How does a nanobody hold on to a site made almost entirely of loops? This patch of a Fic family protein from Cryobacterium mixes greasy side chains with charged and polar ones, so a binder has to cover the former without stranding the latter away from water.

The target: MADGLNLDAVLTMHRALLEKSNPLIVGRWRNEQVWIGGDSISPHNASFIPPHQDRVPEFMDDVMKFVRRSDLPVIAQVAIAHAQFETIHPFPDGNGRTGRALVQGMLRAGGVTKNVTVPVSAGLLGDTKGYFNALNAYRNGDVRPIIETMAEAAFAAVTNGRRLEKEITSITAGWDATVQARSSMPASCLSRQQADAIATGRRQNY

The starting nanobody: QVQLVETGGGLVQPGGSLRLSCTASGFTVRSFLMTWYRQAPGKQRELVAVIWSGTDDTNYTDSVRGRFTISRDNTKNMVYLQMNSLKPEDTAVYYCNVIKYNSWGQGTQVTVSS

The two are predicted to dock like this:
């Protein structure tokens, strides 16, 4: 449950991230057209034009309602919420940093990153081209790439994955011999469980 | 091609006034959040005034609030900074820009000295 994640929390994240560099624009939604891609000053070469500014408050409210659902696989919920946030592009500047801060908040609230030594948001930027392609795929109606990208970033960051691998290995003794002990558990077992959760969530929500 | 050209700087005594102008080409200032920044010698560039598109709402840093006024003329595609009651600490190179745009003009020097 992400009770502490609301519109106020998003605005507070934005203020905290930009207060030193752009203090006069923090804490409010944009009231002008923006775009993604191309040069920063003209929409002519933009890869995507976000919603009209008048729709931003309504769309952000919808995102935060989605974030509060408790009936979804956490990774898929986080990925979709993040992609929708970046699609809305609610601020004049700082959307990427704020959207990735929201990812960290959602993952922590969902219990995925309780003992994380490296932020999951850093993992999203490890393959910048793949990350932006996943966001573009989302905008074209395909949610799977951003879910896969988020899952990869989250698993790379989670230190507790080895303990879970040991527990799963004890159950899977009748399967392929490559699923043995914590150091030999194949990533495919975790990927199968994750894929099933993703497919269930995808079918239900989009 | 996008250009932003700042003019109107100069030397002025404390308590004086200047009006800076920013001529934009290659885009329409009406559609953007327009800004003035300044950079004093040895300091980082700081945002001092903004004017929001659509509503023309403005905001200012505390150090200039009540003394500086940002405005725009959409028919001339220009942005202005009226600076009144100037102080020595206002001495800086002033730049106009679009928020988030990372290319800068030459700026215009404002020097306030007794």
């Amino acid at each position: 449950m992400a009770d502490g994640l609301n519109l106020d929390a998003v605005l507070t994240m934005h203020r905290a991230l930009l207060e030193k560099s752009n203090p006069l624009i923090v804490g409010r939604w944009r009231n002008e057209q923006v775009w993604i891609g191309g040069d920063s000053i003209s929409p002519h070469n933009a890869s995507f034009i976000p919603p009209h500014q008048d729709r931003v408050p309504e769309f952000m409210d919808d995102v935060m309602k989605f974030v509060r659902r408790s009936d979804l696989p956490v990774i898929a919920q986080v990925a979709i919420a993040h992609a929708q946030f970046e699609t809305i592009h609610p601020f004049p500047d700082g959307n990427g940093r704020t959207g990735r801060a929201l990812v960290q908040g959602m993952l922590r609230a969902g219990g995925v990153t309780k003992n994380v030594t490296v932020p999951v948001s850093a993992g999203l930027l490890g393959d910048t081209k793949g990350y932006f392609n996943a966001l573009n795929a989302y905008r074209n109606g395909d949610v799977r790439p951003i879910i896969e990208t988020m899952a990869e970033a989250a698993f790379a960051a989670v230190t507790n994955g080895r303990r879970l691998e040991k527990e799963i290995t004890s159950i899977t003794a009748g399967w392929d011999a490559t699923v043995q002990a914590r150091s030999s558990m194949p990533a495919s077992c975790l990927s199968r469980q994750q894929a099933d959760a993703i497919a269930t969530g995808r079918r239900q929500n989009y | 091609q996008v250009q932003l050209v700042e003019t109107g700087g100069g030397l002025v005594q404390p308590g004086g006034s200047l009006r800076l102008s920013c001529t934009a080409s290659g885009f329409t200032v009406r559609s953007f959040l327009m800004t003035w920044y300044r950079q004093a010698p040895g300091k980082q560039r700081e945002l001092v005034a903004v004017i929001w598109s659509g509503t023309d709402d403005t905001n200012y840093t505390d150090s200039v609030r009540g003394r500086f006024t940002i405005s725009r003329d959409n028919t001339k595609n220009m942005v202005y900074l009226q600076m009144n009651s100037l102080k020595p600490e206002d001495t800086a190179v002033y730049y106009c820009n679009v928020i988030k745009y990372n290319s800068w003009g030459q700026g215009t020097q404002v020097t306030v000295s007794s």

All structures and binding effects here come from computer prediction, with nothing measured at the bench. Residues are numbered sequentially along each chain, without antibody numbering. Each candidate mutates the binder and is compared with the current lead, initially the starting nanobody.

Q: True or false: S53→A would cost the binder some of its binding to the target.

A: False; it is predicted to gain binding. This CDR2 serine hydrogen bonds to target N31 through both backbone and side chain. Alanine keeps only the backbone bond, so the hydroxyl appears dispensable, though the contacts don't explain the gain. This candidate becomes the current lead.

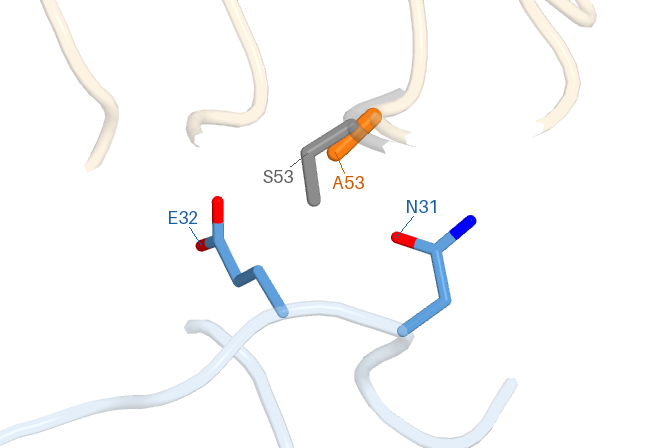
S53→A beside target N31 and E32, with the old side chain gray, the new one orange and target residues blue. Here and below, any dashes link polar atoms that lie close in one sampled model; only those that persist from model to model count as bonds in the text.

Q: Hypothetically, would W52→F make this binder worse or better at binding?

A: Much worse, by prediction. In CDR2, W52 lies against target I25, R28, N31 and P92. With phenylalanine, no reliable complex emerges, perhaps because the smaller ring cannot span that surface. W52 stays.

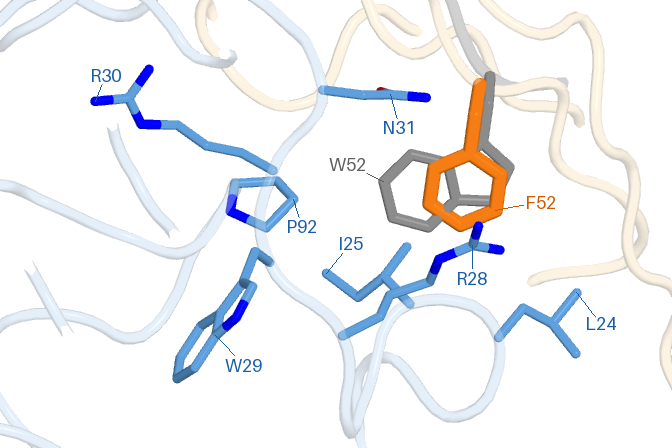
W52→F amid target residues including I25, R28, N31 and P92.

Q: If T55→N were the only difference from the current lead, would binding remain the same?

A: Yes, predicted binding is about the same. Either side chain at this CDR2 position only grazes target R28 and N31, so swapping small polar groups probably changes little. The lead keeps threonine.

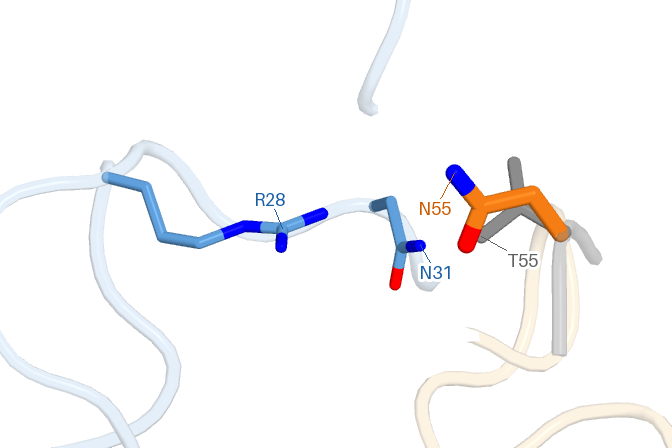
T55→N near target R28 and N31.

Q: Could you tell me whether I99→T makes this a weaker binder?

A: Yes, a far weaker one in the model. I99, in CDR3, rests against target I25. Threonine is also branched but is smaller and polar, likely a poor partner for that hydrocarbon. The variant finds no convincing placement and is dropped.

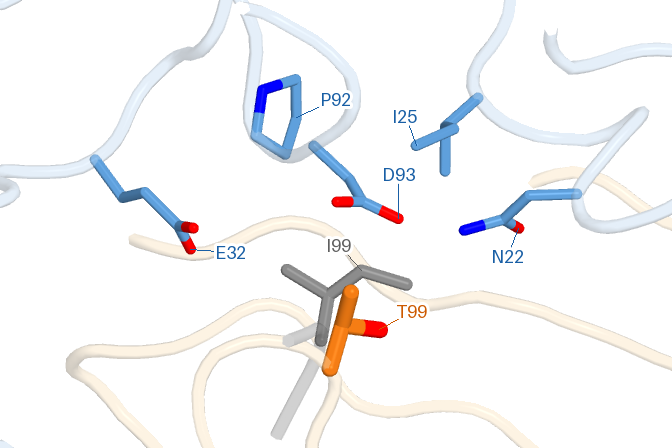
I99→T with target N22, I25, E32, P92 and D93.

Q: Does the variant with S31→K and T55→K lose affinity?

A: No, computed affinity is roughly preserved. In CDR1, lysine skims target E32 just as serine does, with no salt bridge. At binder position 55, the faint contact with target R28 and N31 fades. Both charges seem to sit at the margin, and neither is adopted.

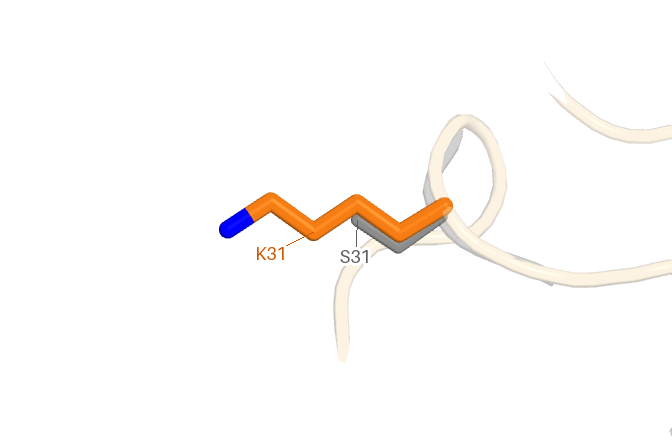
S31→K, with no target residue close enough to draw.

Q: True or false: N59→Y with I99→Y would cost the binder some binding.

A: True, and the predicted loss is large. Binder N59, in CDR2, touches target L24 and hydrogen bonds to its backbone, while binder I99 meets target I25. The variant has no dependable pose. The bulky rings may crowd these spots, but neither can be blamed individually. The lead is unchanged.

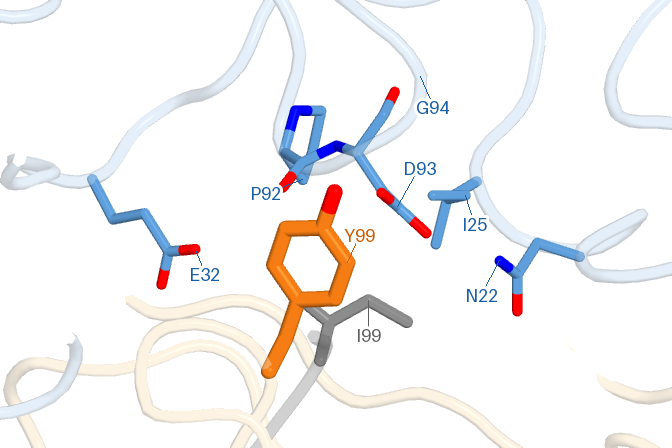
I99→Y laid onto the earlier design's pose, near target residues including I25, P92 and D93.

Q: Would D57→A make binding worse or better?

A: Far worse, the model says. This CDR2 aspartate forms a salt bridge with target R28. Alanine has no charge to offer, and the complex can no longer be placed with confidence, suggesting that the pairing is an anchor. D57 stays.

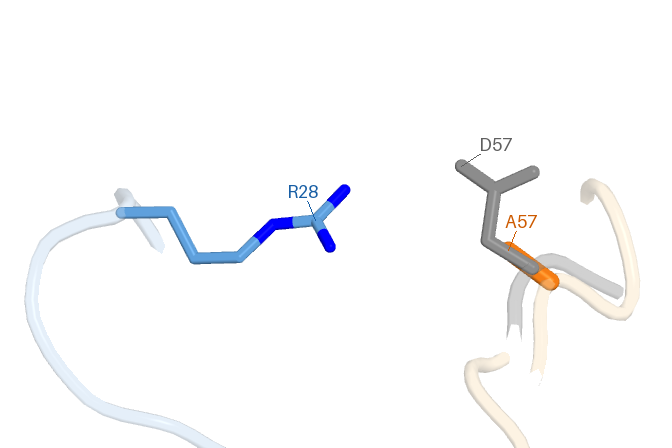
D57→A opposite target R28.

Q: If V50→I were the only change, would binding remain the same?

A: No, it is expected to fall sharply. V50, in CDR2, nestles against target L24. Isoleucine adds just one carbon, yet no trustworthy pose results. Space may be tight here, and valine is retained.

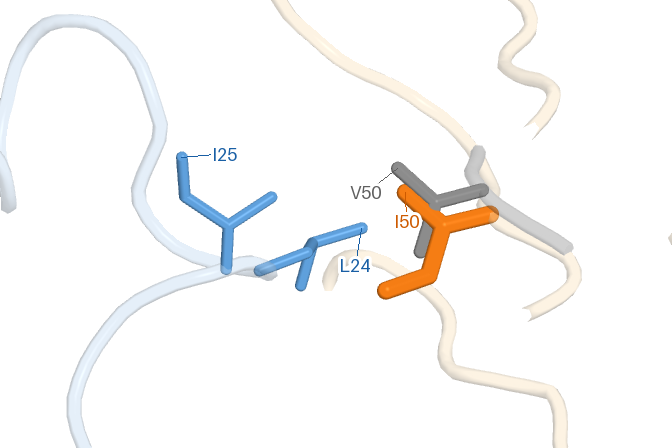
V50→I next to target L24 and I25.

Q: I wonder, does T55→H make this a weaker binder?

A: Yes, weaker in the prediction. Threonine brushes target R28 and N31, while histidine brushes only N31. That hardly explains the loss, since asparagine and lysine are tolerated here, the latter with no lasting contact. The mutation is discarded.

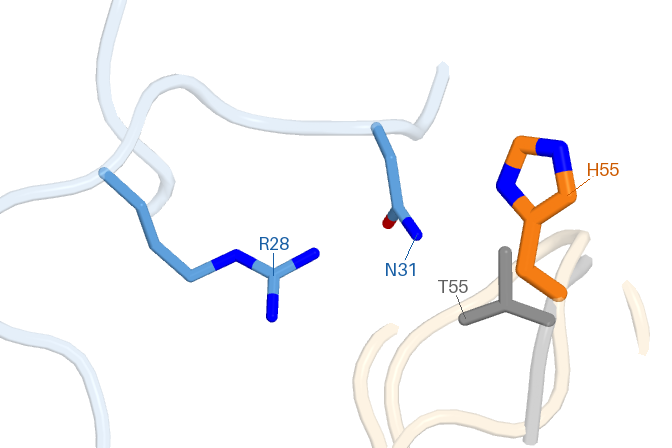
T55→H alongside target R28 and N31.

Q: Does the F32→S variant lose affinity?

A: No, it gains predicted affinity. In CDR1, F32 leans on target W35 and I41, whereas serine merely grazes target E32.

Other contacts shift too. Binder Y37 gains a hydrogen bond to target N22, and binder A53 and I99 settle against target N31 and D93, respectively. Meanwhile binder F27 leaves target I41, binder L33 leaves target I25, and binder N59 loses its bond to the target L24 backbone. Removing the ring may let the whole nanobody seat itself better. This is the new lead.

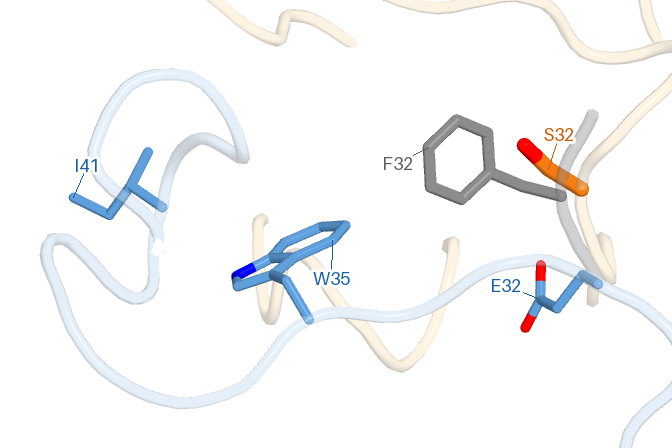
F32→S with target E32, W35 and I41.

Q: True or false: D57→S with Y101→S would cost the binder some binding.

A: True; much of the modelled binding is lost. The salt bridge from binder D57 to target R28 dwindles to a glancing touch. In CDR3, Y101 covers target W35 and I41, but serine scarcely reaches I41. Binder A53 also slips off target N31, while binder K100 leaves target E32 and replaces I99 against target D93. The lost charge echoes D57→A, though either mutation could contribute. Neither is kept.

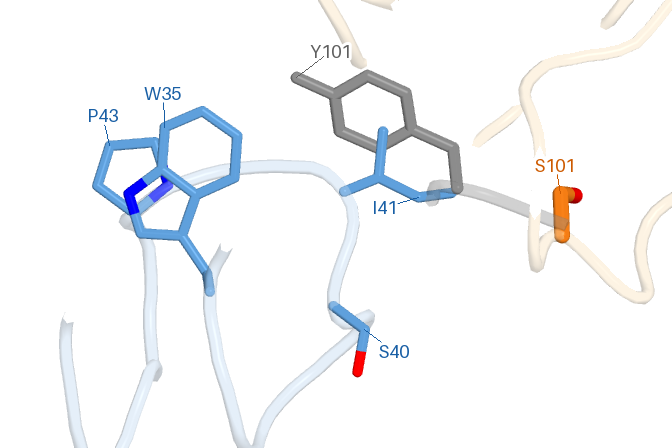
Y101→S near target W35, S40, I41 and P43.

Q: Hypothetically, would V50→M with Y101→F make binding worse or better?

A: Much worse, as computed. Methionine extends binder position 50 from target L24 to I25 as well, while F101 holds target W35 but lets go of I41. Crowding at position 50 would fit the V50→I result, but this pair cannot establish it. The lead stands.

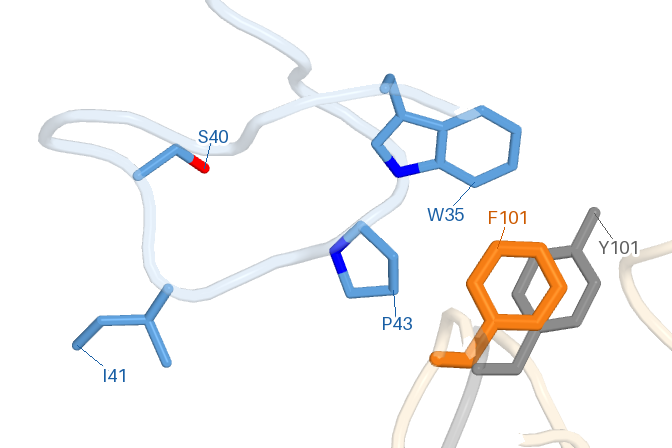
Y101→F shown with target W35, S40, I41 and P43.

Q: If L33→R and W52→I were the only differences, would binding remain the same?

A: No, it is predicted to drop steeply. Binder L33, in CDR1, touches target P92 and makes a backbone hydrogen bond to target E32, while binder W52 spans target I25, R28, N31 and P92. No credible pose survives. A charge in a greasy spot or the missing broad ring could each be responsible, and both mutations are set aside.

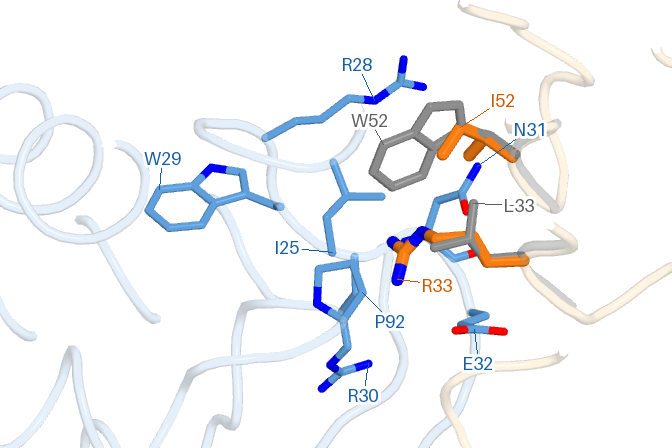
L33→R and W52→I laid onto the earlier design's pose, near target residues including I25, R28, E32 and P92.

Q: Might N59→P with Y101→F make this a weaker binder?

A: Not weaker; stronger, according to the model. Proline keeps the contact with target L24, and phenylalanine here covers both target W35 and I41. Binder L33 and V50 also gain contact with target I25. Shedding polar groups plausibly suits these greasy partners, although neither mutation is tested alone. Both enter the current lead.

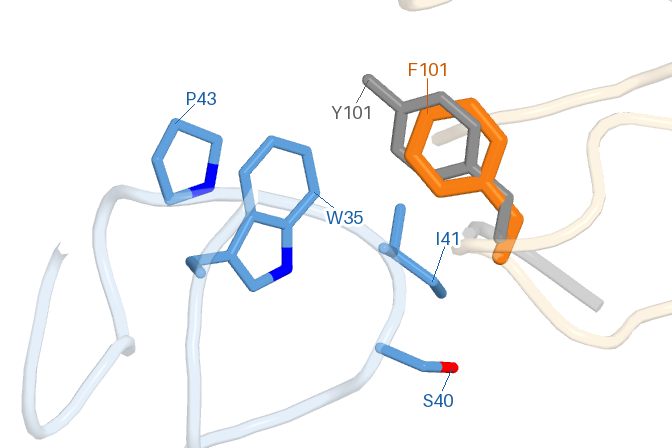
Y101→F beside target W35, S40, I41 and P43.

Q: Does the L33→F variant lose affinity?

A: Yes, a great deal of predicted affinity is lost. Phenylalanine keeps leucine's contacts with target I25 and P92 and its backbone bond to target E32, and it also presses against E32. But binder V50 and W52 both lose target I25, suggesting that the larger ring wedges its neighbours away. L33 stays.

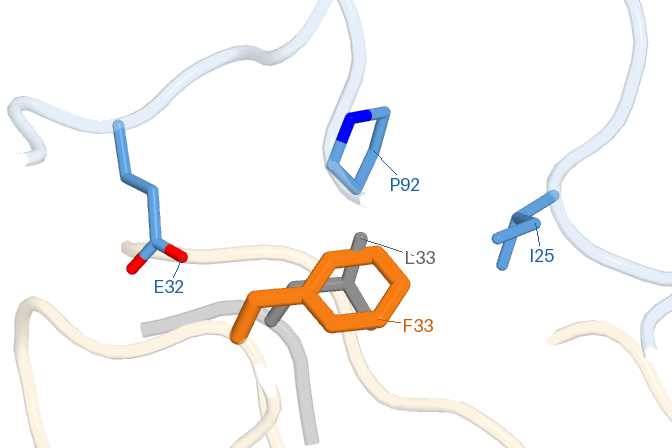
L33→F among target I25, E32 and P92.

The best design overall carries F32→S, S53→A, N59→P and Y101→F. It is predicted to bind far better than the starting nanobody, with moderate confidence in the modelled interface.

Its sequence: QVQLVETGGGLVQPGGSLRLSCTASGFTVRSSLMTWYRQAPGKQRELVAVIWAGTDDTPYTDSVRGRFTISRDNTKNMVYLQMNSLKPEDTAVYYCNVIKFNSWGQGTQVTVSS

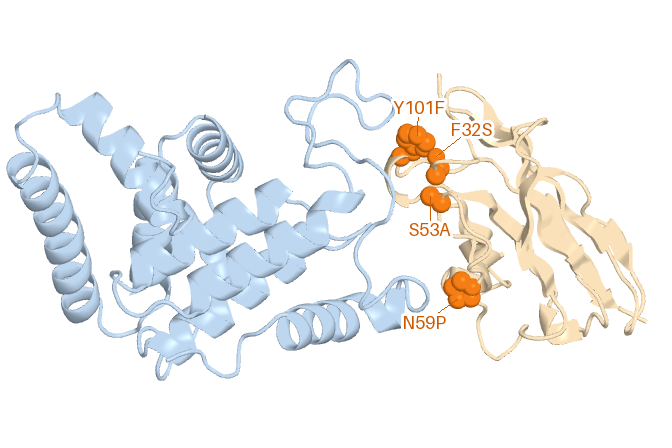
The final complex, with the target pale blue, the binder pale orange and side chains that differ from the start as orange spheres.

So what does this target want? The predictions favor closely fitted hydrophobic side chains around target L24, I25 and P92: a broad tryptophan at binder position 52, with leucine at 33, valine at 50 and isoleucine at 99. Proline at 59 and phenylalanine at 101 do well together, the ring covering target W35 and I41.

Among polar contacts, they favor aspartate at binder position 57, facing target R28. The final model also has binder Y37 hydrogen bonding to target N22 and binder K100 forming a salt bridge with target E32, though neither is tested by mutation. Small side chains suit binder positions 32 and 53, the latter bonding to target N31 through its backbone.

The changes the predictions disfavor are extra bulk at binder positions 33 and 50, a smaller ring at 52, histidine at 55, loss of the charge at 57 and threonine at 99.